Designing a minibinder for an Adhaeribacter chemoreceptor zinc-binding domain

The target is a chemoreceptor zinc-binding domain-containing protein from Adhaeribacter, and the chain used here may be just one domain of it. The site is a helical surface near the start of that chain, where aromatic and aliphatic side chains lie among lysines and serines. All structures and effects on binding described here come from computational prediction, and none has been measured in the laboratory.

Target sequence: MSDLKYVFESAKIKHFVFKSKVKSYLYGSNTPLEPILNYRQCSFGQWIYDVGLPRFDHLPEMHQLEKVHRDIHDHAIYLVNLKQADRTETALAGLPKLEQLADSIVELLKQIQDKAEID

Starting binder, 92 residues: QSEEERERRLKIRQIFRRLLEQLDRSPSNKERAKVFEEFADELDEVFDDFEDPDDPFVEDLRLLKELLRQFRFSDGDVEAIKEFLRSLLERQ

The two are predicted to dock like this:
């Protein structure tokens, strides 16, 4: 039980690191882009494929989590491309959708954890 | 060695407790950013002394240190950071 709590809290931190990097880049910080542009270079992405899917692939929510993670990376890439094209205001206007996708990831992590704890 | 690592873990626990206290007292992003920067610097001084890079505790410290150097946090983000810190204290 405490192991499961730690596993999901650690995953949430990895996800918050990703979100923070995207926002920091859009606000002008010199952030390495590779973890944003490549969902398999993201620490949360690595958790999905190294821990999440092997351990919880019997749960539909885990497969949905993997899909939403690709979706948030696609959106982040779109925002990065806008900023690189000198369209920063338009990129910042896309942050609410980034937050919505991030909230979906947190909710899916909660659902997976709740189902894993019942087992 | 083993005793030195135990002392470093105690220092890290004290850093976490102080960070939690300061976050409770720091309601603005400006105050929180200063707190995060100071604690990231303290963790840098202690973190490089850990010898096992594959230890999950060391991995979590690296991620926390990276996170503390970011400056754009919502109130919800700060609450999640606080929950993570509490989880690390409970694990130790």
């Amino acid at each position: 039980m405490s192991d499961l709590k730690y596993v999901f809290e650690s995953a949430k931190i990895k996800h918050f690191v990703f979100k923070s990097k995207v926002k920091s880049y859009l606000y002008g910080s010199n952030t390495p882009l590779e973890p944003i542009l490549n969902y398999r270079q993201c620490s949360f992405g690595q958790w999905i494929y190294d821990v999440g899917l092997p351990r919880f692939d019997h749960l539909p929510e885990m497969h949905q989590l993997e899909k939403v993670h690709r979706d948030i990376h696609d959106h982040a890439i779109y925002l990065v491309n806008l900023k690189q094209a000198d369209r920063t205001e338009t990129a910042l206007a896309g942050l609410p959708k980034l937050e919505q996708l991030a909230d979906s990831i947190v909710e899916l992590l909660k659902q997976i954890q709740d189902k894993a704890e019942i087992d | 060695q083993s005793e030195e690592e135990r002392e470093r873990r105690l220092k890290i626990r004290q850093i976490f407790r102080r960070l939690l206290e300061q976050l409770d007292r720091s309601p603005s992003n400006k105050e929180r950013a200063k707190v995060f920067e100071e604690f990231a610097d303290e963790l840098d001084e202690v973190f490089d002394d850990f010898e096992d890079p594959d230890d999950p505790f060391v991995e979590d410290l690296r991620l926390l240190k990276e996170l503390l150097r970011q400056f754009r946090f919502s109130d919800g983000d700060v609450e999640a950071i606080k929950e993570f810190l509490r989880s690390l204290l409970e694990r130790q």

The binder meets the site with its third and fourth helices and adjoining loops. Leu63, Leu67, Ala80 and Phe84 cover the target's Ile13, Lys14, Phe16 and Val17, while the binder's Glu66, Asp77 and Glu90 form salt bridges with the target's Lys21, Lys19 and Lys5, respectively. Each step makes one or more replacements in the binder and is compared with the parent, meaning the best design up to that point.

1. Pro56Val together with Arg72Ala is predicted to be harmful. In the parent, Pro56 in helix 3 only grazes the target's Tyr6, and Arg72, in the loop between helices 3 and 4, lies against the target's Tyr27. The variant cannot be placed on the target with confidence, so there are no new contacts to examine. Alanine may be too short to cover the tyrosine, or losing proline may alter the helix, but the two effects cannot be separated. The starting design remains the parent.

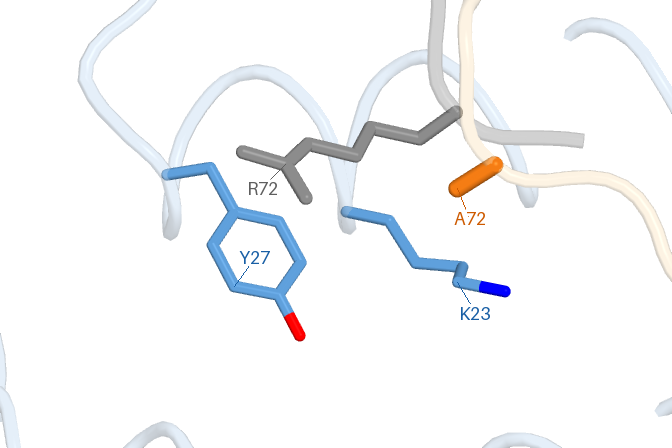
Arg72Ala near the target's Lys23 and Tyr27, with the old side chain in gray, the new one in orange and target residues in blue. Only one of the repeated predictions is pictured each time, with dashes for its possible hydrogen bonds; only those that persist from model to model count as bonds in the text.

2. Glu83Arg, in helix 4, is predicted to be harmful. Glu83 sits close to the target's Glu9, so reversing its charge might seem to relieve a repulsion, yet the variant has no reliable binding orientation. This face of the target is rich in lysine, and one inference is that the wider positive surroundings matter more than a single acidic neighbor. Glu83 stays.

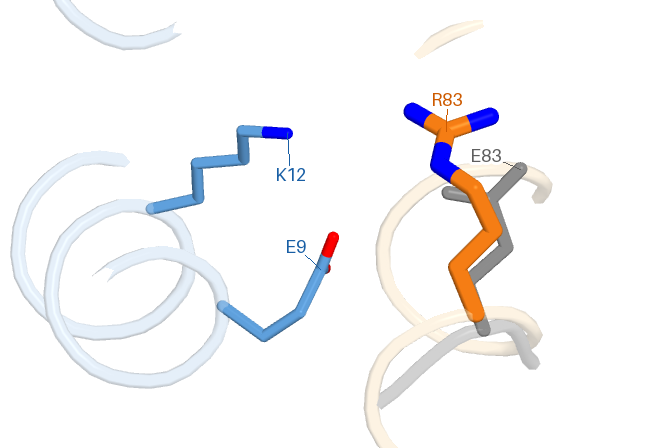
Glu83Arg with the target's Glu9 and Lys12.

3. The prediction for Asp60Pro is that it is harmless, with no real gain. Asp60 in helix 3 both touches the target's Tyr6 and hydrogen bonds to it. Proline keeps the touch but cannot make that bond, and the binder's Glu59 picks up a salt bridge with the target's Lys14. Either the hydrogen bond is worth little or the new bridge makes up for it. The parent is unchanged.

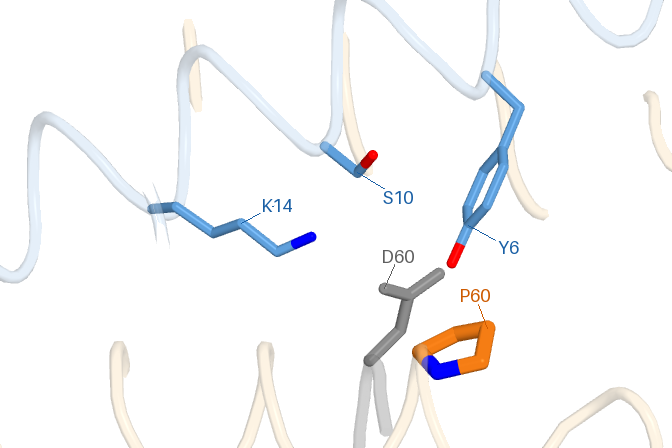
Asp60Pro with the target's Tyr6, Ser10 and Lys14.

4. Arg72Ile and Ser87Val, made together, are predicted to be helpful. Ser87 in helix 4 hardly reaches the target's Tyr6 and Glu9, whereas valine rests against both and against Lys5. Nearby, the binder's Glu83 gains a salt bridge to the target's Lys5, and Phe84 gains contact with its Ser10. In the loop, Ile72 gives up arginine's contact with the target's Tyr27 and just brushes Ser20. Valine's methyl groups suit an aromatic ring and the carbon stems of charged side chains, so better seating of helix 4 is plausible, though neither replacement can be credited alone. Both enter the new parent.

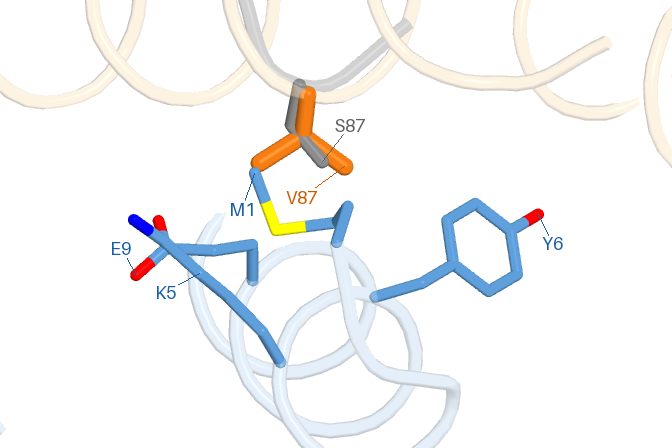
Ser87Val with the target's Met1, Lys5, Tyr6 and Glu9.

5. Phe71Gly leaves predicted binding about where it was, making it harmless. This loop phenylalanine has only a glancing contact with the target's Ser24, and glycine has no lasting contact at all. Since the whole ring can go without an evident cost, it probably contributes little to the interface. With nothing gained, the parent keeps Phe71.

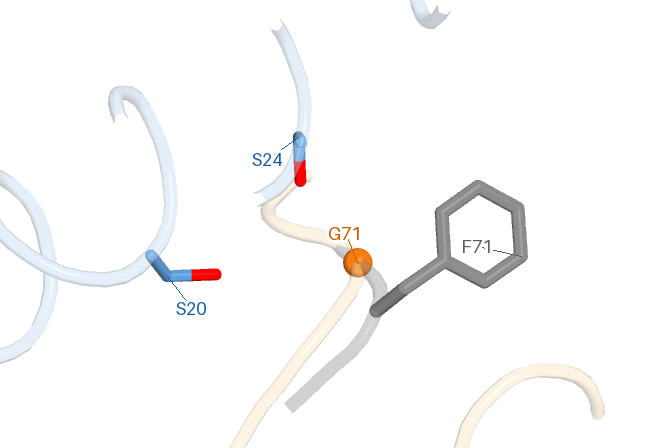
Phe71Gly with the target's Ser20 and Ser24.

6. The pair Ile72Phe and Phe73Met is predicted to be very harmful. In the parent, Ile72 lightly touches the target's Ser20 and Phe73 has no consistent contact with the target, while the variant yields no trustworthy complex. Such sparse contacts do not explain so large a loss. Exchanging adjacent hydrophobic side chains may disturb the shape of the loop, but that is conjecture. Neither replacement is kept.

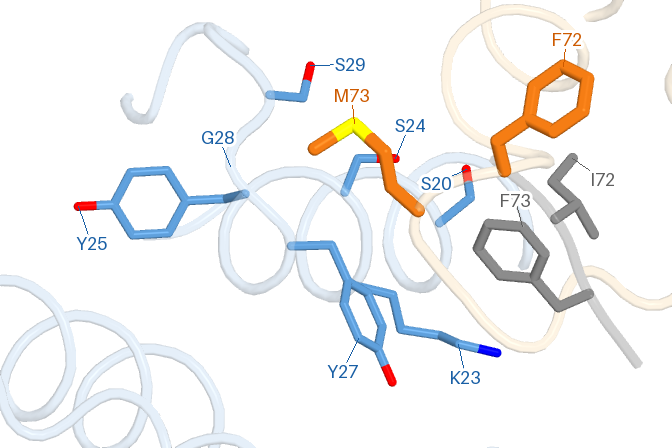
Ile72Phe and Phe73Met, with the variant laid onto the parent's pose, near the target's Ser20, Lys23, Ser24, Tyr25 and Tyr27.

7. Leu63Trp is predicted to be harmful. Leu63 in helix 3 lies along the target's Lys14, and tryptophan holds that contact while extending to Val17 and Ser43. Touching more of the target does not pay here. The rigid indole may be too bulky to let the helix settle, whereas leucine can cover the lysine's carbon chain in less space. Leu63 is retained.

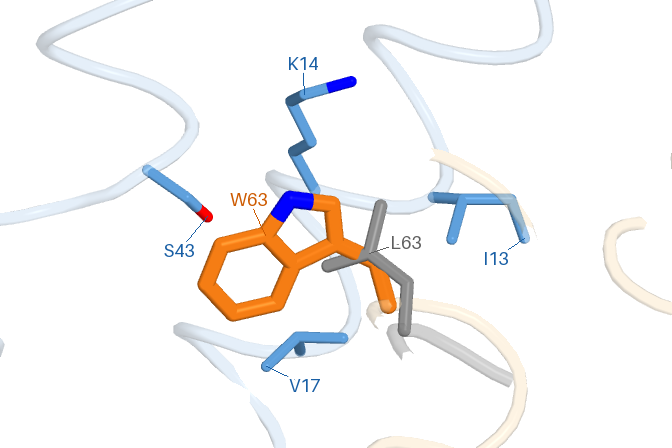
Leu63Trp with the target's Ile13, Lys14, Val17 and Ser43.

8. Combining Leu63Phe with Arg91Tyr is also predicted to be harmful. Like tryptophan, Phe63 spreads from the target's Lys14 to Val17 and Ser43. At the binder's tail, Tyr91 keeps arginine's contact with the target's Tyr6, and also touches Ser2 and hydrogen bonds to its backbone. The binder's Asp60 stops resting against Tyr6 and gains a hydrogen bond to the target's Ser10 and a salt bridge to Lys14, while Leu67 loses the target's Val17. This looks like a displaced helix 3, consistent with too much bulk at position 63, although Tyr91 may share the blame. The parent stands.

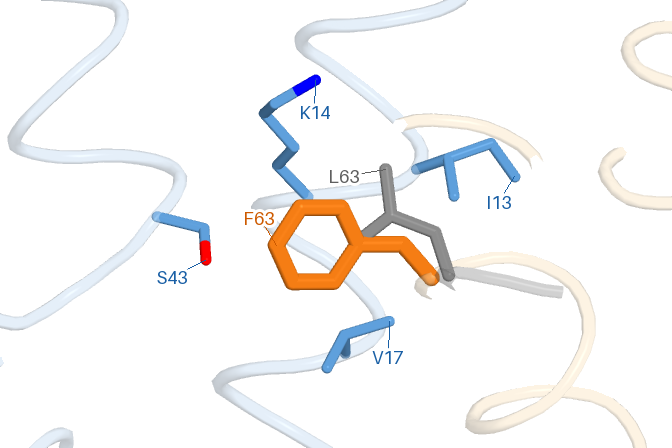
Leu63Phe with the target's Ile13, Lys14, Val17 and Ser43.

9. For Gln70Tyr with Phe84His, the predicted effect is harmful. Loop residue Gln70 touches and hydrogen bonds to the target's Ser20, while tyrosine lies against Lys21 and Ser24 instead. In helix 4, Phe84 covers the target's Ser10 and Ile13, but histidine keeps only Ile13. The binder's Glu59 gains a bridge to the target's Lys14, and Phe73 reaches Ser24 and Tyr27. However, the binder's Asp77 loses its bridge to the target's Lys19, and Val87 leaves Lys5. A smaller, more polar ring beside isoleucine could loosen helix 4, though this step does not isolate it. Both replacements are dropped.

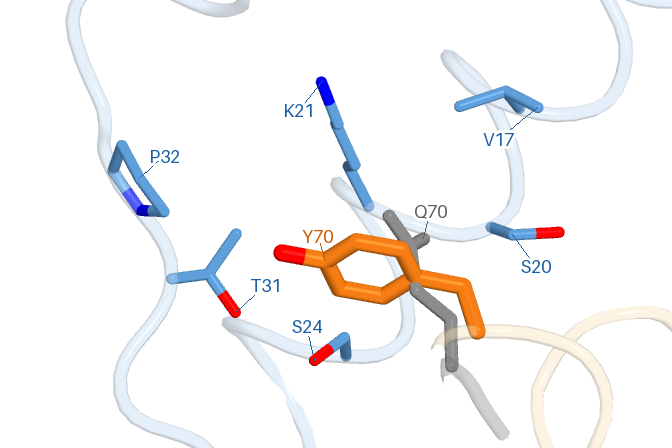
Gln70Tyr with the target's Val17, Ser20, Lys21 and Ser24.

10. Gln70Asn plus Asp77Glu is predicted to be helpful. The shorter Asn70 still touches the target's Ser20 but no longer hydrogen bonds to it. That serine now bonds to the backbone of the binder's Ile72, which also gains the target's Ser24, and the binder's Phe73 settles against Ser20 too. In helix 4, the longer Glu77 preserves the bridge to the target's Lys19 and adds contact with Phe16, despite approaching the like-charged Glu99. The binder's Glu83 and Val87 draw away from the target's Glu9, easing the repulsion at Glu83. The loop appears to fit more closely, but either replacement could be responsible. The pair is carried forward as the new parent.

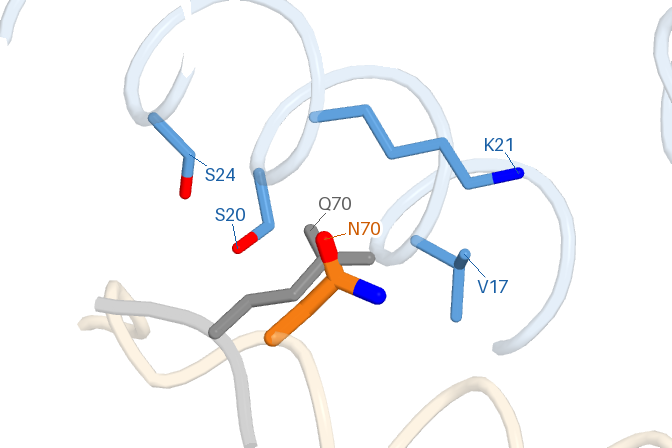
Gln70Asn with the target's Val17, Ser20, Lys21 and Ser24.

11. On its own, Arg91Tyr is predicted to be harmful. Arg91 lies against the target's Tyr6, whereas the new ring contacts Met1 instead. The binder's Glu83 returns to the target's Glu9, and far away Ile72 loses the target's Ser24 and Tyr27. A flexible, positively charged chain may suit this edge better than a rigid ring. The result also means that the loss in step 8 cannot be assigned to Phe63 alone. Arg91 stays.

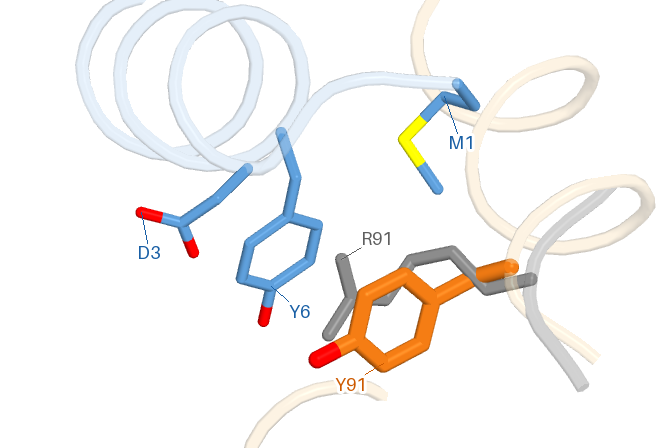
Arg91Tyr with the target's Met1, Asp3 and Tyr6.

12. Asn70Tyr is predicted to be harmless, neither improving nor weakening binding appreciably. The ring keeps asparagine's contact with the target's Ser20 and adds Lys21 and Ser24. As in step 11, the binder's Ile72 loses the target's Ser24 and Tyr27, and Glu83 touches its Glu9, so the added surface may merely offset those shifts. Tolerance of tyrosine here points toward Phe84His as the problem in step 9, although the parents differ. Asn70 is kept.

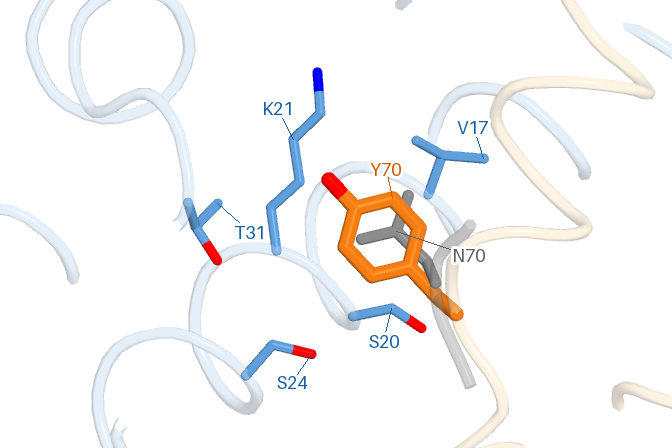
Asn70Tyr with the target's Val17, Ser20, Lys21 and Ser24.

13. Leu67Val, in helix 3, is predicted to be helpful. Leucine presses against the target's Ile13 and Val17, while valine only skims them. The contacts alone do not explain the gain. Possibly leucine is a little too long for this hydrophobic spot, and removing a carbon lets the surrounding interface close more comfortably. The Val67 design becomes the parent.

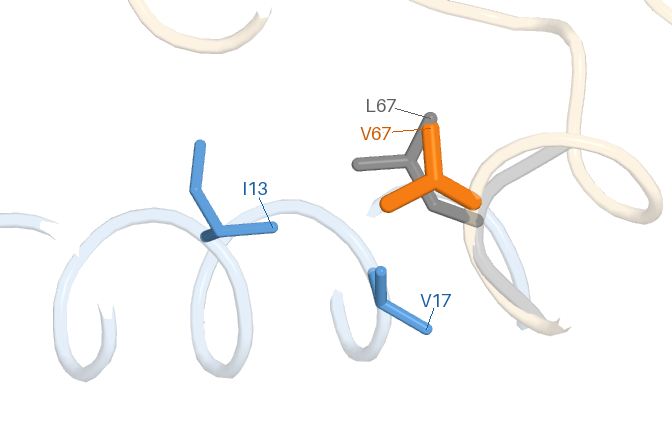
Leu67Val with the target's Ile13 and Val17.

14. Glu66Pro is predicted to be harmful. Glu66 in helix 3 lies against the target's Val17 and Lys21 and forms a salt bridge with the lysine. Proline retains only Val17. It removes the complementary charge and also lacks the backbone NH that supports a helix, so both the interface and the binder's own structure may suffer. The parent keeps Glu66.

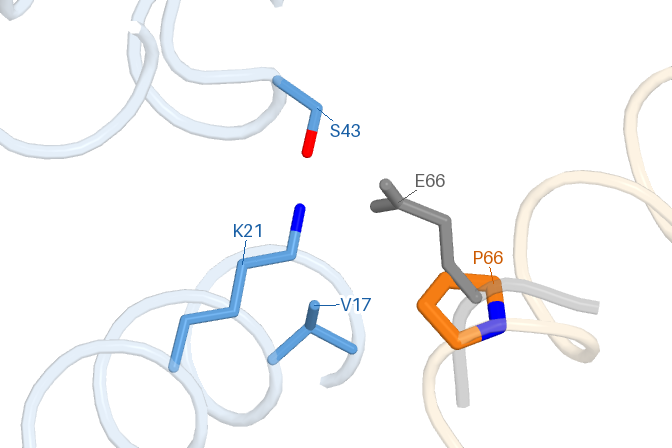
Glu66Pro with the target's Val17, Lys21 and Ser43.

15. Ser28Thr paired with Val67Leu comes out as harmful in the prediction. Binder position 28 is in a loop and makes no persistent target contact as either serine or threonine. Leu67 restores the fuller contact with the target's Ile13 and Val17. Because this undoes step 13, leucine is the likelier cause, though an indirect effect of threonine is not excluded. Neither is adopted.

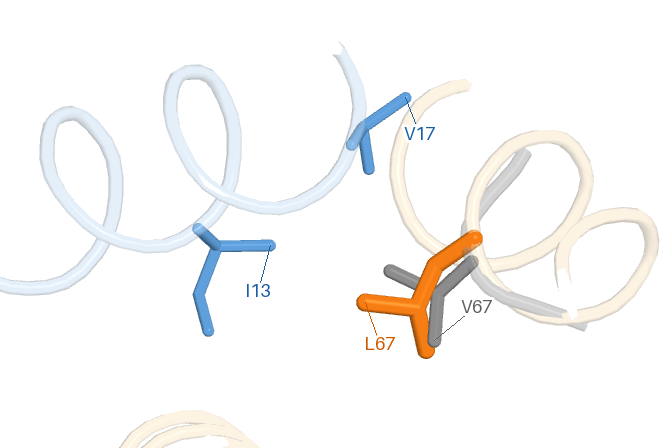
Val67Leu with the target's Ile13 and Val17.

16. The conservative replacement Arg91Lys is predicted to be harmless but brings no advantage. Arginine's contact with the target's Tyr6 dwindles to a light touch with lysine. Close contact with that ring therefore seems dispensable at this position, and lysine may do better than tyrosine because it remains flexible and positively charged. The parent is unchanged.

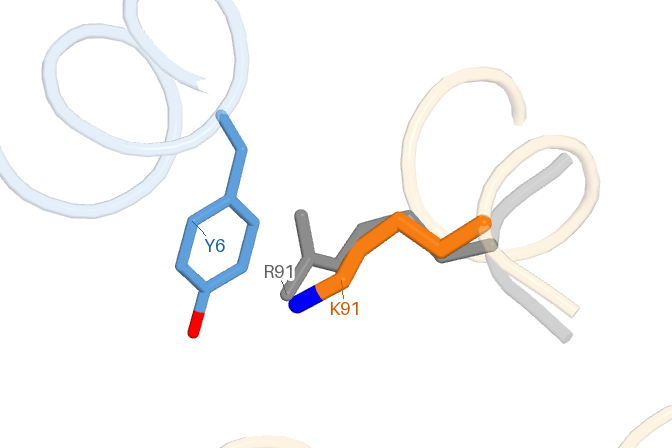
Arg91Lys with the target's Tyr6.

17. Val67Leu with Ile72Phe is predicted to be harmful. Leu67 again bears on the target's Ile13 and Val17. Phe72 covers the target's Lys23, Ser24 and Tyr27, as isoleucine does, but the backbone hydrogen bond to Ser20 disappears and the binder's Asn70 bonds to that serine instead. In addition, the binder's Phe84 and Leu88 both lose the target's Tyr6, suggesting that the whole binder shifts. Leucine at 67 could account for the loss by itself, so the cost of Phe72 is uncertain. Val67 and Ile72 remain.

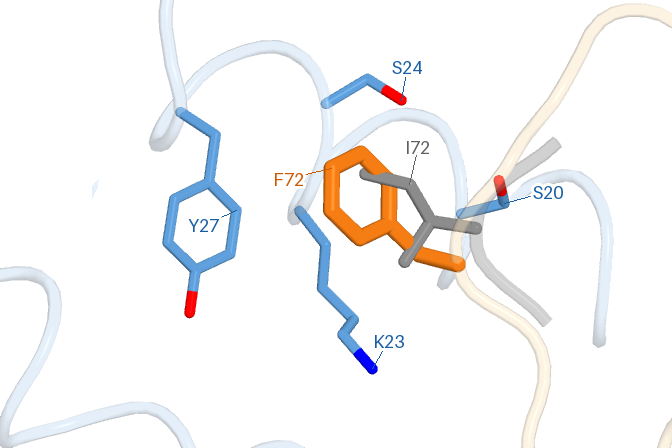
Ile72Phe with the target's Ser20, Lys23, Ser24 and Tyr27.

18. Ala80Ser is predicted to be harmless, with essentially no change. Alanine in helix 4 sits against the target's Phe16, and serine does the same. The similar size probably preserves the fit, and the hydroxyl finds no hydrogen-bonding partner on the target. Ala80 is retained.

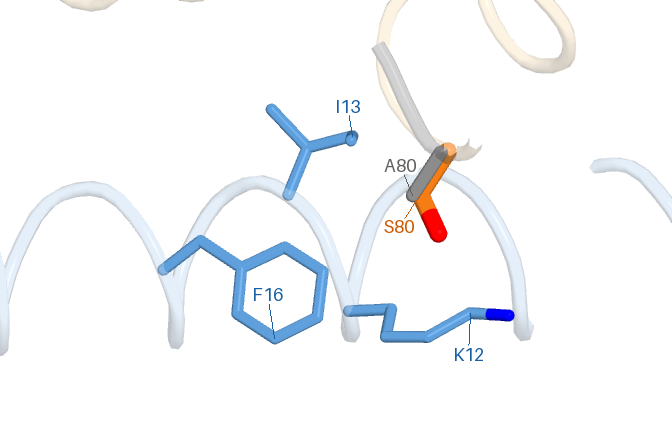
Ala80Ser with the target's Lys12, Ile13 and Phe16.

The best design overall is the one from step 13, carrying Leu67Val, Gln70Asn, Arg72Ile, Asp77Glu and Ser87Val. Its interface is modelled with confidence, and it is predicted to bind far better than the starting design.

Final binder: QSEEERERRLKIRQIFRRLLEQLDRSPSNKERAKVFEEFADELDEVFDDFEDPDDPFVEDLRLLKEVLRNFIFSDGEVEAIKEFLRVLLERQ

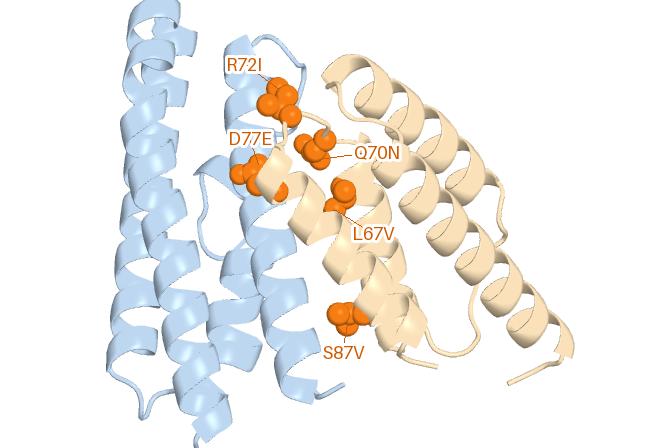
The whole final complex, with the target in pale blue, the binder in pale orange and side chains that differ from the start as orange spheres.

The predictions favor a binder that covers the target's Tyr6, Ile13, Phe16 and Val17 with closely fitted nonpolar side chains. On helix 4, Phe84 spans Tyr6 to Ile13, supported by Ile81, Val87 and Leu88, and a small residue at 80, alanine or serine, faces Phe16. Helix 3 does best with modest aliphatic residues, leucine at 63 and valine at 67. Around this center, glutamates at binder positions 66, 77 and 83 pair with the target's Lys21, Lys19 and Lys5. The favored loop has asparagine or tyrosine at 70 and keeps Ile72 and Phe73, with the backbone of Ile72 bonded to the target's Ser20 and its side chain against Lys23, Ser24 and Tyr27. Position 91 accepts arginine or lysine, and positions 60 and 71 show some freedom.

The predictions argue against tryptophan at 63, proline at 66, leucine at 67, arginine at 83 and tyrosine at 91. Phenylalanine at 63 or 72, methionine at 73 and histidine at 84 are also suspect, though each appears only alongside another replacement. On this surface, the modelled fit of each side chain is a better guide than how much of the target it touches.